# Editing a minibinder against a tick MD-2-related lipid-recognition protein

The target was an MD-2-related lipid-recognition domain-containing protein from Ixodidae, the hard ticks.

Target sequence: MARQYASLAFCLLAITAPVVYGEFSTVQVEPCSEGSTSFVDAVRMTHCSKLPCVVTLNDKPSVEVDFRAARDSKTLRVRVLGAIGDVKPQPFPQFKTDACSFMGVPCPLEAGKSYTAKFDLTMSPSFPPVTAKAVFKGQDAAGEFFCFRVPVELKH

Starting binder: QPPSSLSPENQELLRAQVRVIRDFFRQNGVPFTLEAYWDFTGDGDGLSDQDFADFEVAYREVQAE

Backbone model:
Amino acid sequence: MARQYASLAFCLLAITAPVVYGEFSTVQVEPCSEGSTSFVDAVRMTHCSKLPCVVTLNDKPSVEVDFRAARDSKTLRVRVLGAIGDVKPQPFPQFKTDACSFMGVPCPLEAGKSYTAKFDLTMSPSFPPVTAKAVFKGQDAAGEFFCFRVPVELKH
Amino acid sequence: QPPSSLSPENQELLRAQVRVIRDFFRQNGVPFTLEAYWDFTGDGDGLSDQDFADFEVAYREVQAE
């Protein structure tokens, strides 16, 4: 079974099925808290050549996170949340959070090694047109590996 | 059901986010129950009892629409 380089039907090469594509840009992210990006080496996103990232309902942004594992772990979950105003972040609609299975991360994680998690975001037509922060958290049952925020502007 | 601790404006923003999750569940054929909503909101990392109470208020308000 291929983890990162699965068969074409299982691999993220499914991004080649839509006619829409974008170029990746390096994104300057904000930490969620002190130290929460200490092991994040780079974040790249499509549809985000400047901040705030302007995203429409027809866009499907792709995200790549280069990070170092601060400790050993058998698992990694990457969740995306949306934060509007002073409201606590709420989950972005995403059922496939296991980075080992769906984001090309070869688990187990080994302390000190570098990894890249790759995933897409699906916009919901129910999102209001707002300015918000997209929050990206990588964690296992024992705690956090990274947390960062990207300012976004959602448009219809 | 404890009352929301959020301002009316922030409670409306929370309802908007709950509607996004509801619609996602509907699109995937998954019943939007309170238990499923709480499971979907994750492990509760960094959330207080009041945060969960505010979410439940927003969930019930959205379901009453």

Every structure and every change in binding described here was predicted by computer rather than measured.

## Candidate 1: Ala16Gly and Asp23Glu

Ala16Gly with Asp23Glu likely made the binder neither tighter nor looser than the starting design, which remained the incumbent. Both positions lay in the binder's first helix, where glycine removed a methyl group and glutamate lengthened an acidic side chain. Neither design could be placed reliably on the target, so the tie said little about either position.

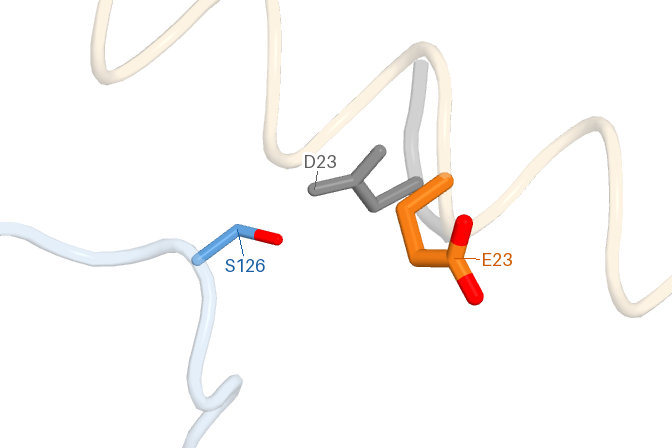
Asp23Glu near target Ser126, with the old side chain gray, the new one orange and target residues blue. Only one of the repeated predictions is pictured each time, with dashes for its possible hydrogen bonds; the description keeps to bonds found in a majority of the models.

## Candidate 2: Ile21Glu and Phe40Met

Ile21Glu and Phe40Met were assessed together, and the predicted verdict was a loss. The first put a charge in place of a hydrophobic side chain in helix 1, and the second replaced an aromatic ring in helix 2 with a flexible chain. The binding mode remained uncertain, leaving no contacts to explain the decline.

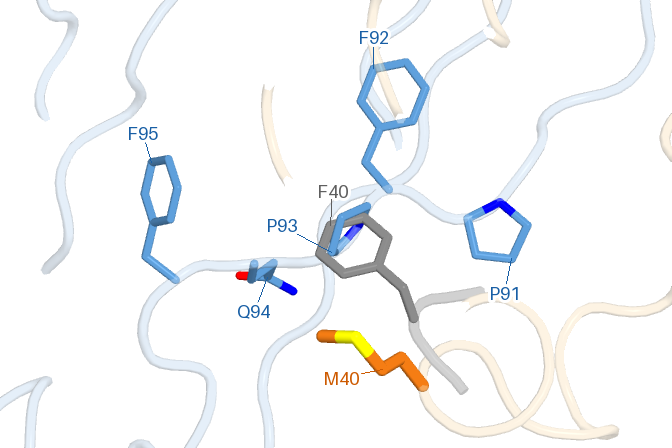
Phe40Met beside the target stretch from Pro91 to Phe95.

## Candidate 3: Gln17Asn and Tyr37Thr

Following Gln17Asn and Tyr37Thr, the target was predicted to be bound worse than by the incumbent. Both edits shortened side chains, in helices 1 and 2 respectively. Again there was no dependable placement from which to read a cause.

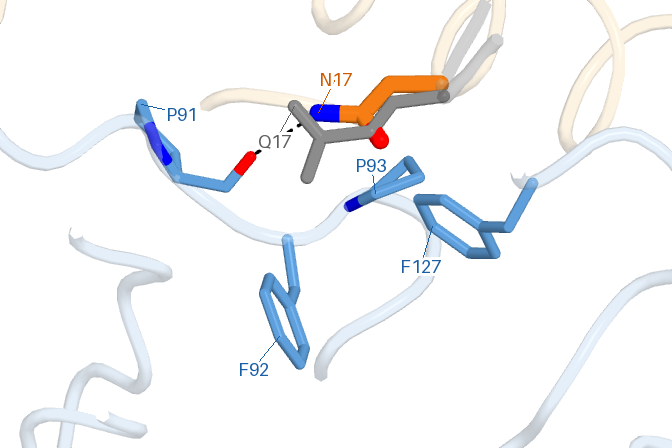
Gln17Asn with target Pro91, Phe92, Pro93 and Phe127, the old binder laid onto the new pose.

## Candidate 4: Gln17Leu and Gly44Val

Gln17Leu with Gly44Val was evaluated for its effect on binding, and the computed call was favorable. The binder now took up a well-defined position. Its Leu17, in helix 1, rested against target Ile84 and Gln90, while its Val44, in the loop after helix 2, met target Leu81 and Pro89.

Replacing a polar amide and a glycine with hydrophobic side chains plausibly supplied two anchors on a largely nonpolar surface, though their shares could not be separated. This candidate became the incumbent.

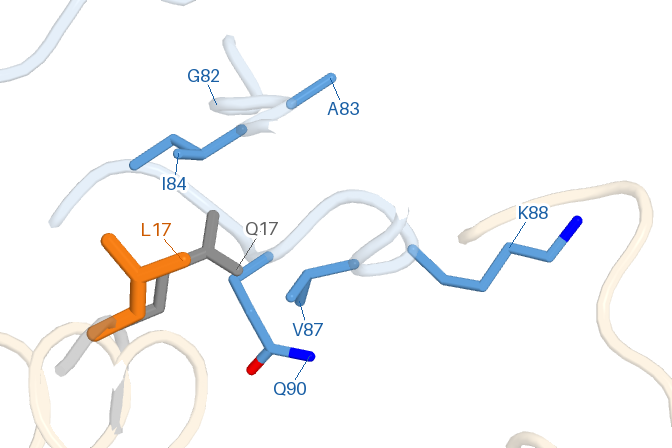
Gln17Leu among target residues including Ile84, Val87 and Gln90.

## Candidate 5: Leu14Lys and Tyr37His

The Leu14Lys and Tyr37His variant's predicted affinity decreased. In the incumbent, binder Leu14 lay against target Val87 and Gln90, and binder Tyr37 hydrogen-bonded to that same glutamine. After the edits, the binder had no reliable placement. Lysine may have brought charge to a nonpolar contact, and histidine may have been too short to replace tyrosine.

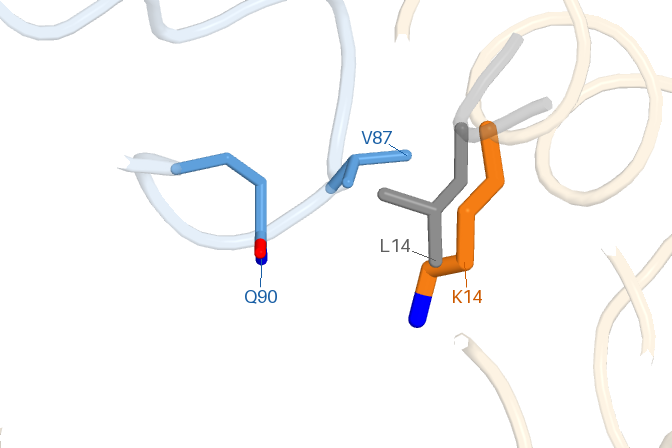
Leu14Lys beside target Val87 and Gln90.

## Candidate 6: Leu17Met and Asp45Glu

Leu17Met with Asp45Glu likely left binding about as tight as before, and the incumbent stayed. Binder Met17 kept leucine's contacts with target Ile84 and Gln90 and also reached Phe127. In the binder's loop, Glu45 preserved the salt bridge to target Lys137 without aspartate's closeness to the like-charged target Glu144.

Against this, the backbone of binder Phe40 lost a hydrogen bond to target Arg79. Both edits conserved the side chain's character, which probably explained the even result.

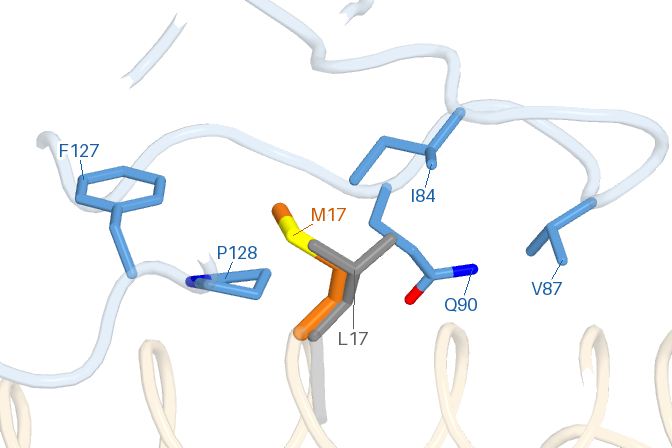
Leu17Met among target residues including Ile84, Gln90 and Phe127.

## Candidate 7: Leu13His, Leu14Phe and Asp45Ser

Leu13His, Leu14Phe and Asp45Ser were assessed as a set, and the predicted verdict was a loss. The binder's two leucines had covered target Ile84, Val87 and Gln90, while its Asp45 had paired with target Lys137. The variant could not be positioned with confidence. The rigid rings may have fitted poorly, and uncharged serine could not form a salt bridge.

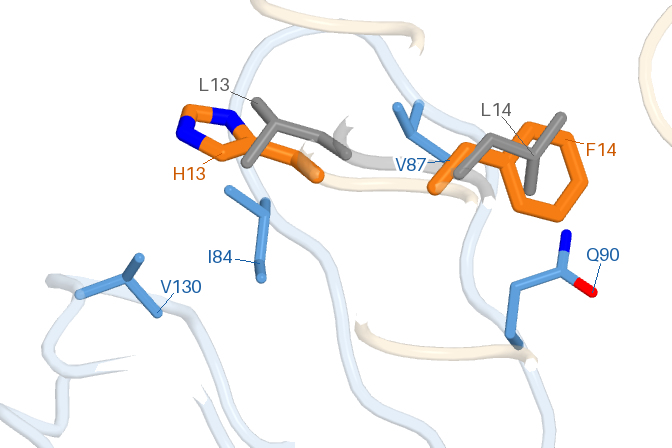
Leu13His and Leu14Phe near target Ile84, Val87, Gln90 and Val130.

## Candidate 8: Ile21Thr and Asp23Pro

Following Ile21Thr and Asp23Pro, the target was expected to be bound less well than by the incumbent. Binder Ile21 had touched target Pro91, and binder Asp23 had hydrogen-bonded to target Ser126. The variant's binding mode was unresolved. Threonine offered less hydrophobic surface, while proline removed the hydrogen-bonding side chain and may have disrupted helix 1.

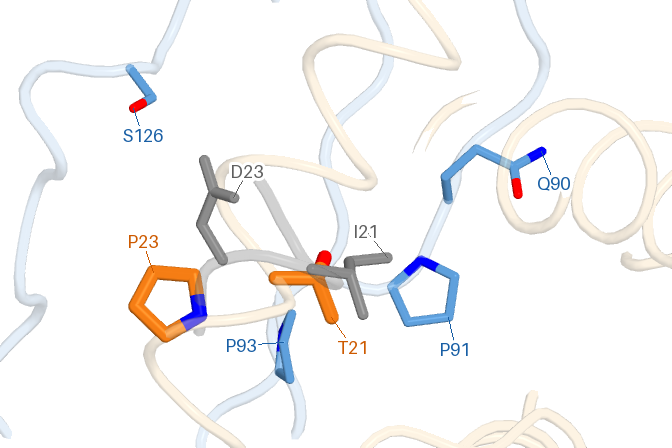
Ile21Thr and Asp23Pro with target Gln90, Pro91, Pro93 and Ser126.

## Candidate 9: Leu13Asn and Ala16Ile

Leu13Asn with Ala16Ile was evaluated, and the computed call was strongly favorable. Binder Asn13 still touched target Ile84, as leucine had. One helical turn along, Ile16 kept alanine's contact with target Pro128 and also reached Ile84, plausibly filling the space between these nonpolar residues.

The whole binder shifted. Its Asn10 settled against target Asp86 and hydrogen-bonded to that residue's backbone, and its Leu17 gained target Val87. Farther along, binder Val20, Ile21 and Phe24 let go of target Pro93, Pro91 and Phe95, respectively. The gain may have come from this reseating as much as from either side chain. Both edits entered the incumbent.

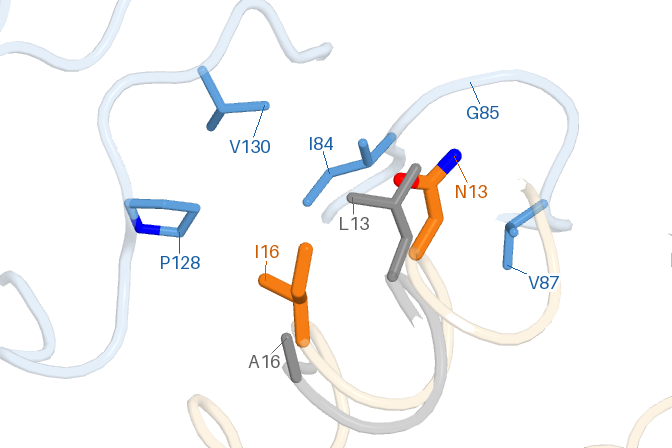
Leu13Asn and Ala16Ile near target residues including Ile84, Val87 and Pro128.

## Candidate 10: Pro31Glu, Phe40Lys and Tyr59Arg

With Pro31Glu, Phe40Lys and Tyr59Arg, predicted affinity decreased. Binder positions 31, in a loop, and 59, in helix 3, made no persistent target contact before or after. Binder Phe40 had spread across target Arg79, Pro91, Phe92, Pro93 and Thr97. Lysine kept the backbone hydrogen bond to Arg79 but packed only against Pro93 and Phe95.

Losing the broad ring and placing a positive charge near an arginine was a plausible cause, although contacts also changed elsewhere and the other edits could have affected the fold.

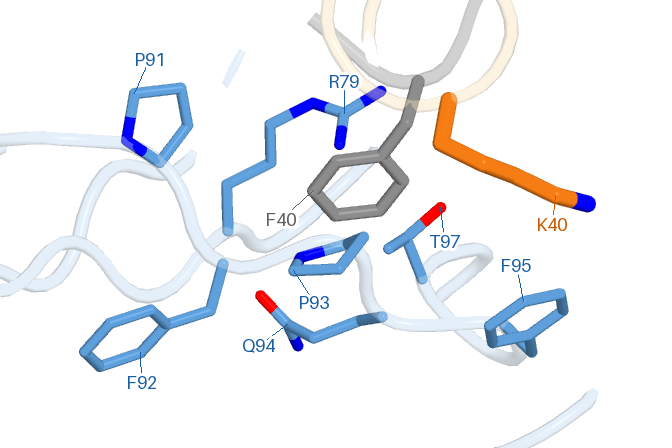
Phe40Lys with target residues including Arg79, Pro91, Phe92, Pro93 and Phe95.

## Candidate 11: Phe24Met, Gly46Pro and Asp54Asn

Phe24Met, Gly46Pro and Asp54Asn together likely made the binder tighter. In helix 1, Met24 kept phenylalanine's contacts with target Phe92 and Pro93 but gave up Gln94 and Thr122. Binder Phe25, Asn28 and Phe40 gathered on target Phe95, while a few contacts lapsed, including the hydrogen bond from binder Asn28 to the target's Pro93 backbone.

Binder Gly46 had only grazed target Lys88, whereas Pro46 made a backbone hydrogen bond to it, perhaps because proline stiffened the loop. Position 54, in helix 3, stayed clear of the target. No edit could be credited alone, and all three entered the incumbent.

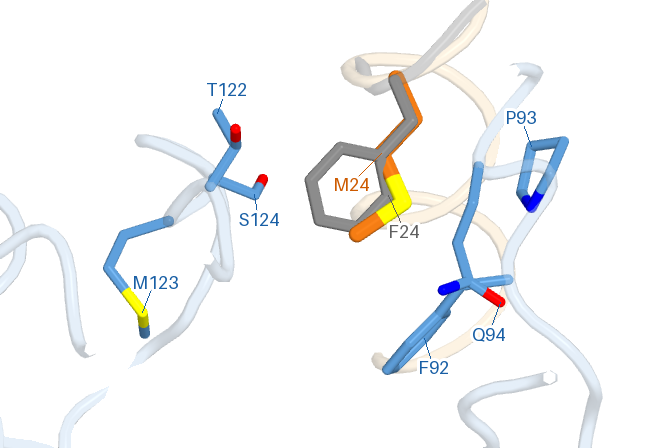
Phe24Met with target residues including Phe92, Pro93, Gln94 and Thr122.

## Candidate 12: Tyr37Val, Asp45Phe and Asp51Glu

Tyr37Val, Asp45Phe and Asp51Glu were assessed together, and the predicted verdict was a large loss. Binder Tyr37 had lain against target Pro91 and hydrogen-bonded to its backbone, but the short valine made no lasting contact. Binder Phe45 touched target Leu81, Lys88 and Pro89 at the price of the Lys137 salt bridge. In helix 3, Glu51 retained aspartate's salt bridge to target Lys88. The added hydrophobic contact apparently did not make up for two lost polar anchors.

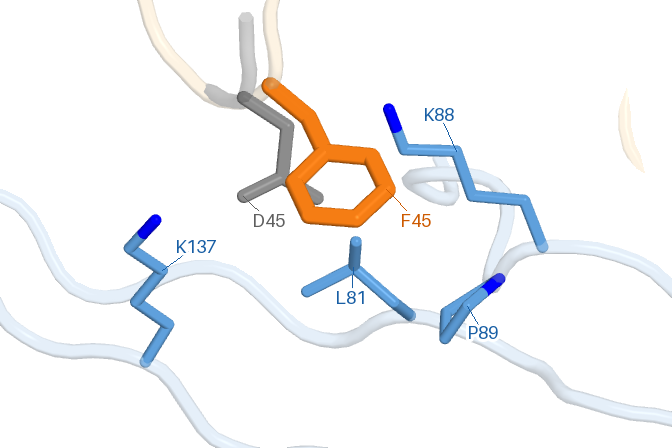
Asp45Phe with target Leu81, Lys88, Pro89 and Lys137.

## Candidate 13: Asp39Lys and Asp51Glu

Following Asp39Lys and Asp51Glu, the target was predicted to be bound worse than by the incumbent. Binder position 39, in helix 2, had no regular target contact with either charge, and Glu51 again kept the pairing with target Lys88. Binder Leu47 gained a contact with that lysine, while binder Asp23 stopped packing against target Ser124. These small changes did not clearly explain the decline.

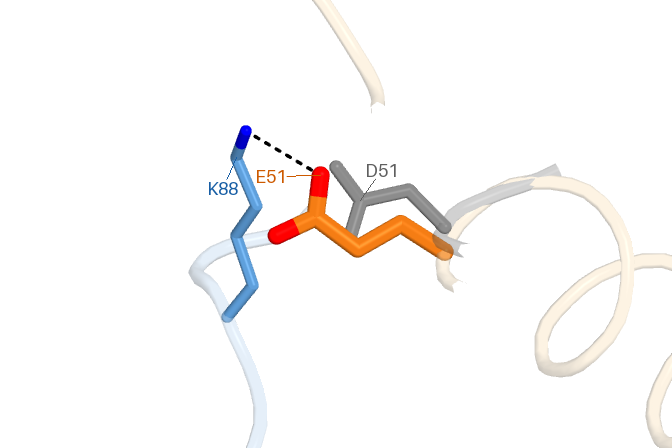
Asp51Glu beside target Lys88.

## Candidate 14: Leu14Ile and Arg22Met

Leu14Ile with Arg22Met was evaluated, and the computed call was strongly unfavorable. Binder Ile14 held target Val87 but lost leucine's contact with Gln90. Binder Arg22 had only brushed target Ser126, and methionine made no consistent contact. Binder Thr41 also left target Pro93.

Isoleucine branches closer to the backbone than leucine and may have fitted less well, as lysine and phenylalanine may have earlier. Still, the lost contacts seemed modest for so large a drop.

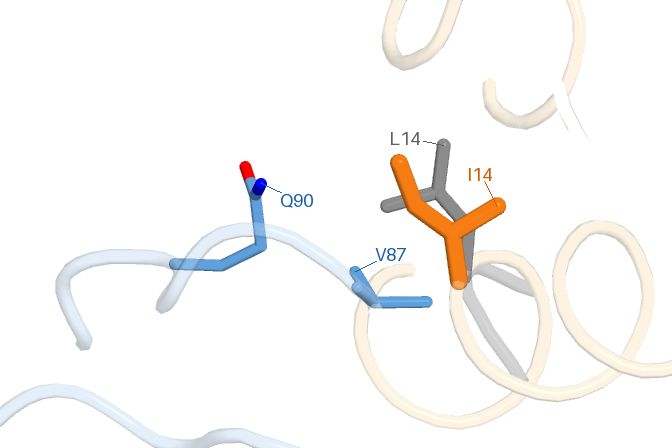
Leu14Ile beside target Val87 and Gln90.

## Candidate 15: Tyr37Gln, Phe40Tyr and Asp51Ser

With Tyr37Gln, Phe40Tyr and Asp51Ser, predicted affinity fell sharply. The original binder residues had engaged target Pro91, Phe95 and Lys88, respectively, and the variant no longer had a trustworthy placement. Glutamine removed a ring, tyrosine added a hydroxyl at a hydrophobic contact, and serine removed a salt bridge's negative charge. Any of these could have contributed.

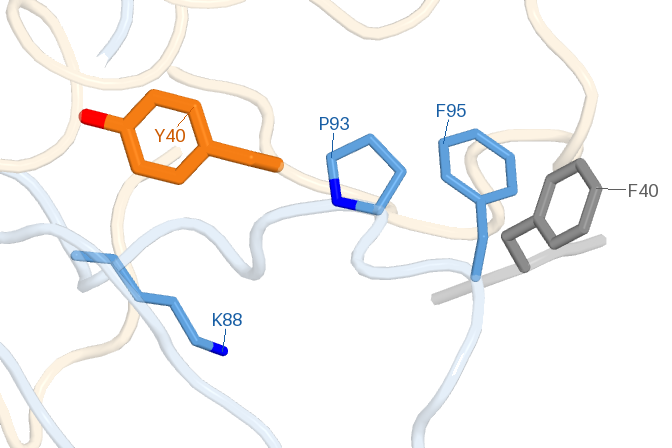
Phe40Tyr with target Lys88, Pro93 and Phe95, the variant laid onto the earlier design's pose.

## Candidate 16: Asn10Phe and Arg22Tyr

Asn10Phe with Arg22Tyr likely made the binder much looser. Binder Phe10 still lay against target Asp86 and Val87, but its ring could not reproduce asparagine's hydrogen bond to the Asp86 backbone. Tyr22 lacked even arginine's faint contact with target Ser126.

Binder Pro46 also lost its hydrogen bond to target Lys88, despite some new packing by binder Leu17 and Phe40. The missing hydrogen bonds offered one explanation, but this was the second large drop involving Arg22, which may have mattered indirectly.

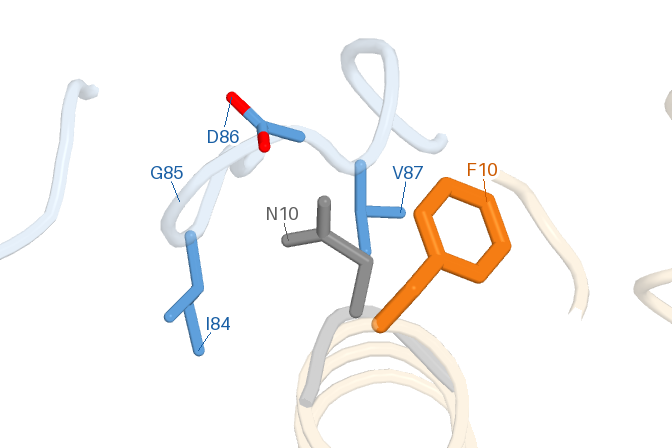
Asn10Phe beside target Ile84, Gly85, Asp86 and Val87.

## Candidate 17: Leu17Met and Asp23Leu

Leu17Met and Asp23Leu were assessed together, and the predicted verdict was a large loss. Binder Met17 matched leucine's contacts with target Gly82, Ile84, Gln90 and Phe92. Binder Asp23 had hydrogen-bonded to target Ser124 and Ser126, including the latter's backbone, whereas leucine merely touched both serines.

Since methionine had been tolerated in candidate 6, albeit in an earlier design, the loss of this polar network was the likelier cause.

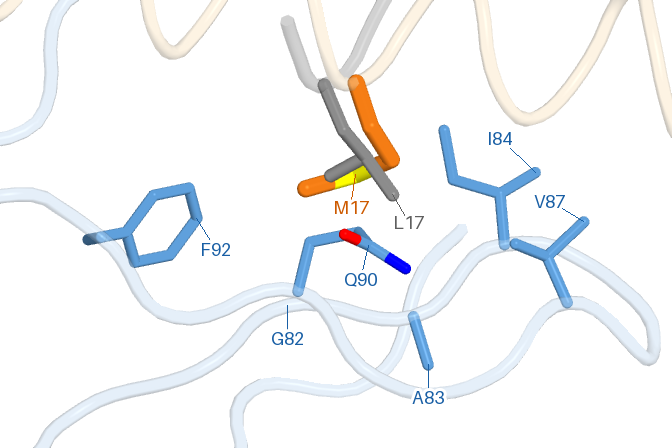
Leu17Met among target residues including Gly82, Ile84, Gln90 and Phe92.

## Candidate 18: Val44Pro and Phe52Lys

Following Val44Pro and Phe52Lys, the target was expected to be bound less well than by the incumbent. Binder Val44 had nestled against target Arg79, Leu81 and Pro91, with a backbone hydrogen bond to Gln139. Proline, which has no backbone NH and restricts loop shape, only touched Gln139. Neighboring binder Asp43 lost its salt bridge to target Arg79.

The loop had probably been displaced. Binder position 52 stayed off the target, though putting lysine there may have disturbed helix 3.

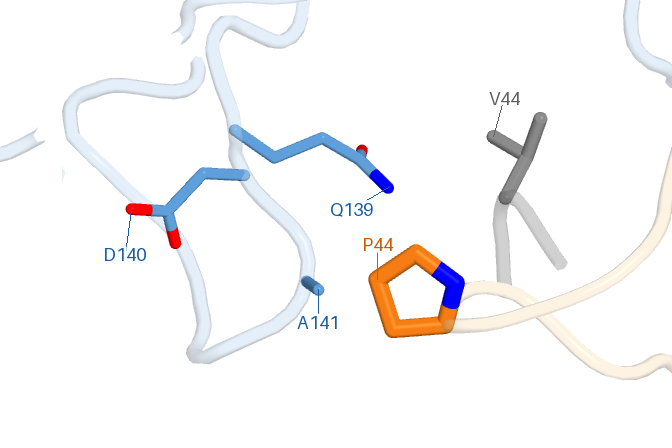
Val44Pro near target Gln139, Asp140 and Ala141, the old binder laid onto the new pose.

## What the predictions favored

Candidate 11 was the best design overall, with a confidently modelled interface and far better predicted binding than the start. It carried Leu13Asn, Ala16Ile, Gln17Leu, Phe24Met, Gly44Val, Gly46Pro and Asp54Asn.

Final binder: QPPSSLSPENQENLRILVRVIRDMFRQNGVPFTLEAYWDFTGDVDPLSDQDFANFEVAYREVQAE

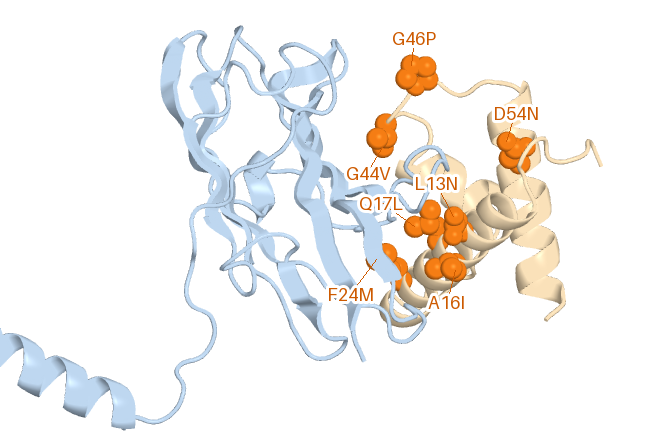
The final complex, with the target pale blue, the binder pale orange and side chains that differ from the start as orange spheres.

Because edits always came in groups, preferences at single positions remained inferences. The predictions favored a hydrophobic face on helix 1, with binder Leu14, Ile16, Leu17, Val20, Ile21, Met24 and Phe25 covering target Ile84, Val87, Phe92, Pro93, Phe95, Phe127 and Pro128. Short polar side chains bordered it: binder Asn10 bonded to the target's Asp86 backbone, and binder Asp23 to target Ser124 and Ser126. In helix 2, the favored residues were aromatic, with Tyr37 on target Pro91 and Phe40 on target Phe95.

Beyond that helix, the predictions favored a small hydrophobic Val44 against target Leu81, Pro46 beside target Lys88, and acids at binder positions 43, 45 and 51 facing target Arg79, Lys137 and Lys88. They argued against trading hydrogen-bonding or acidic anchors for hydrophobic bulk, putting charge on the nonpolar face, placing proline at binder position 23 or 44, and replacing Leu14, Arg22, Tyr37 or Phe40.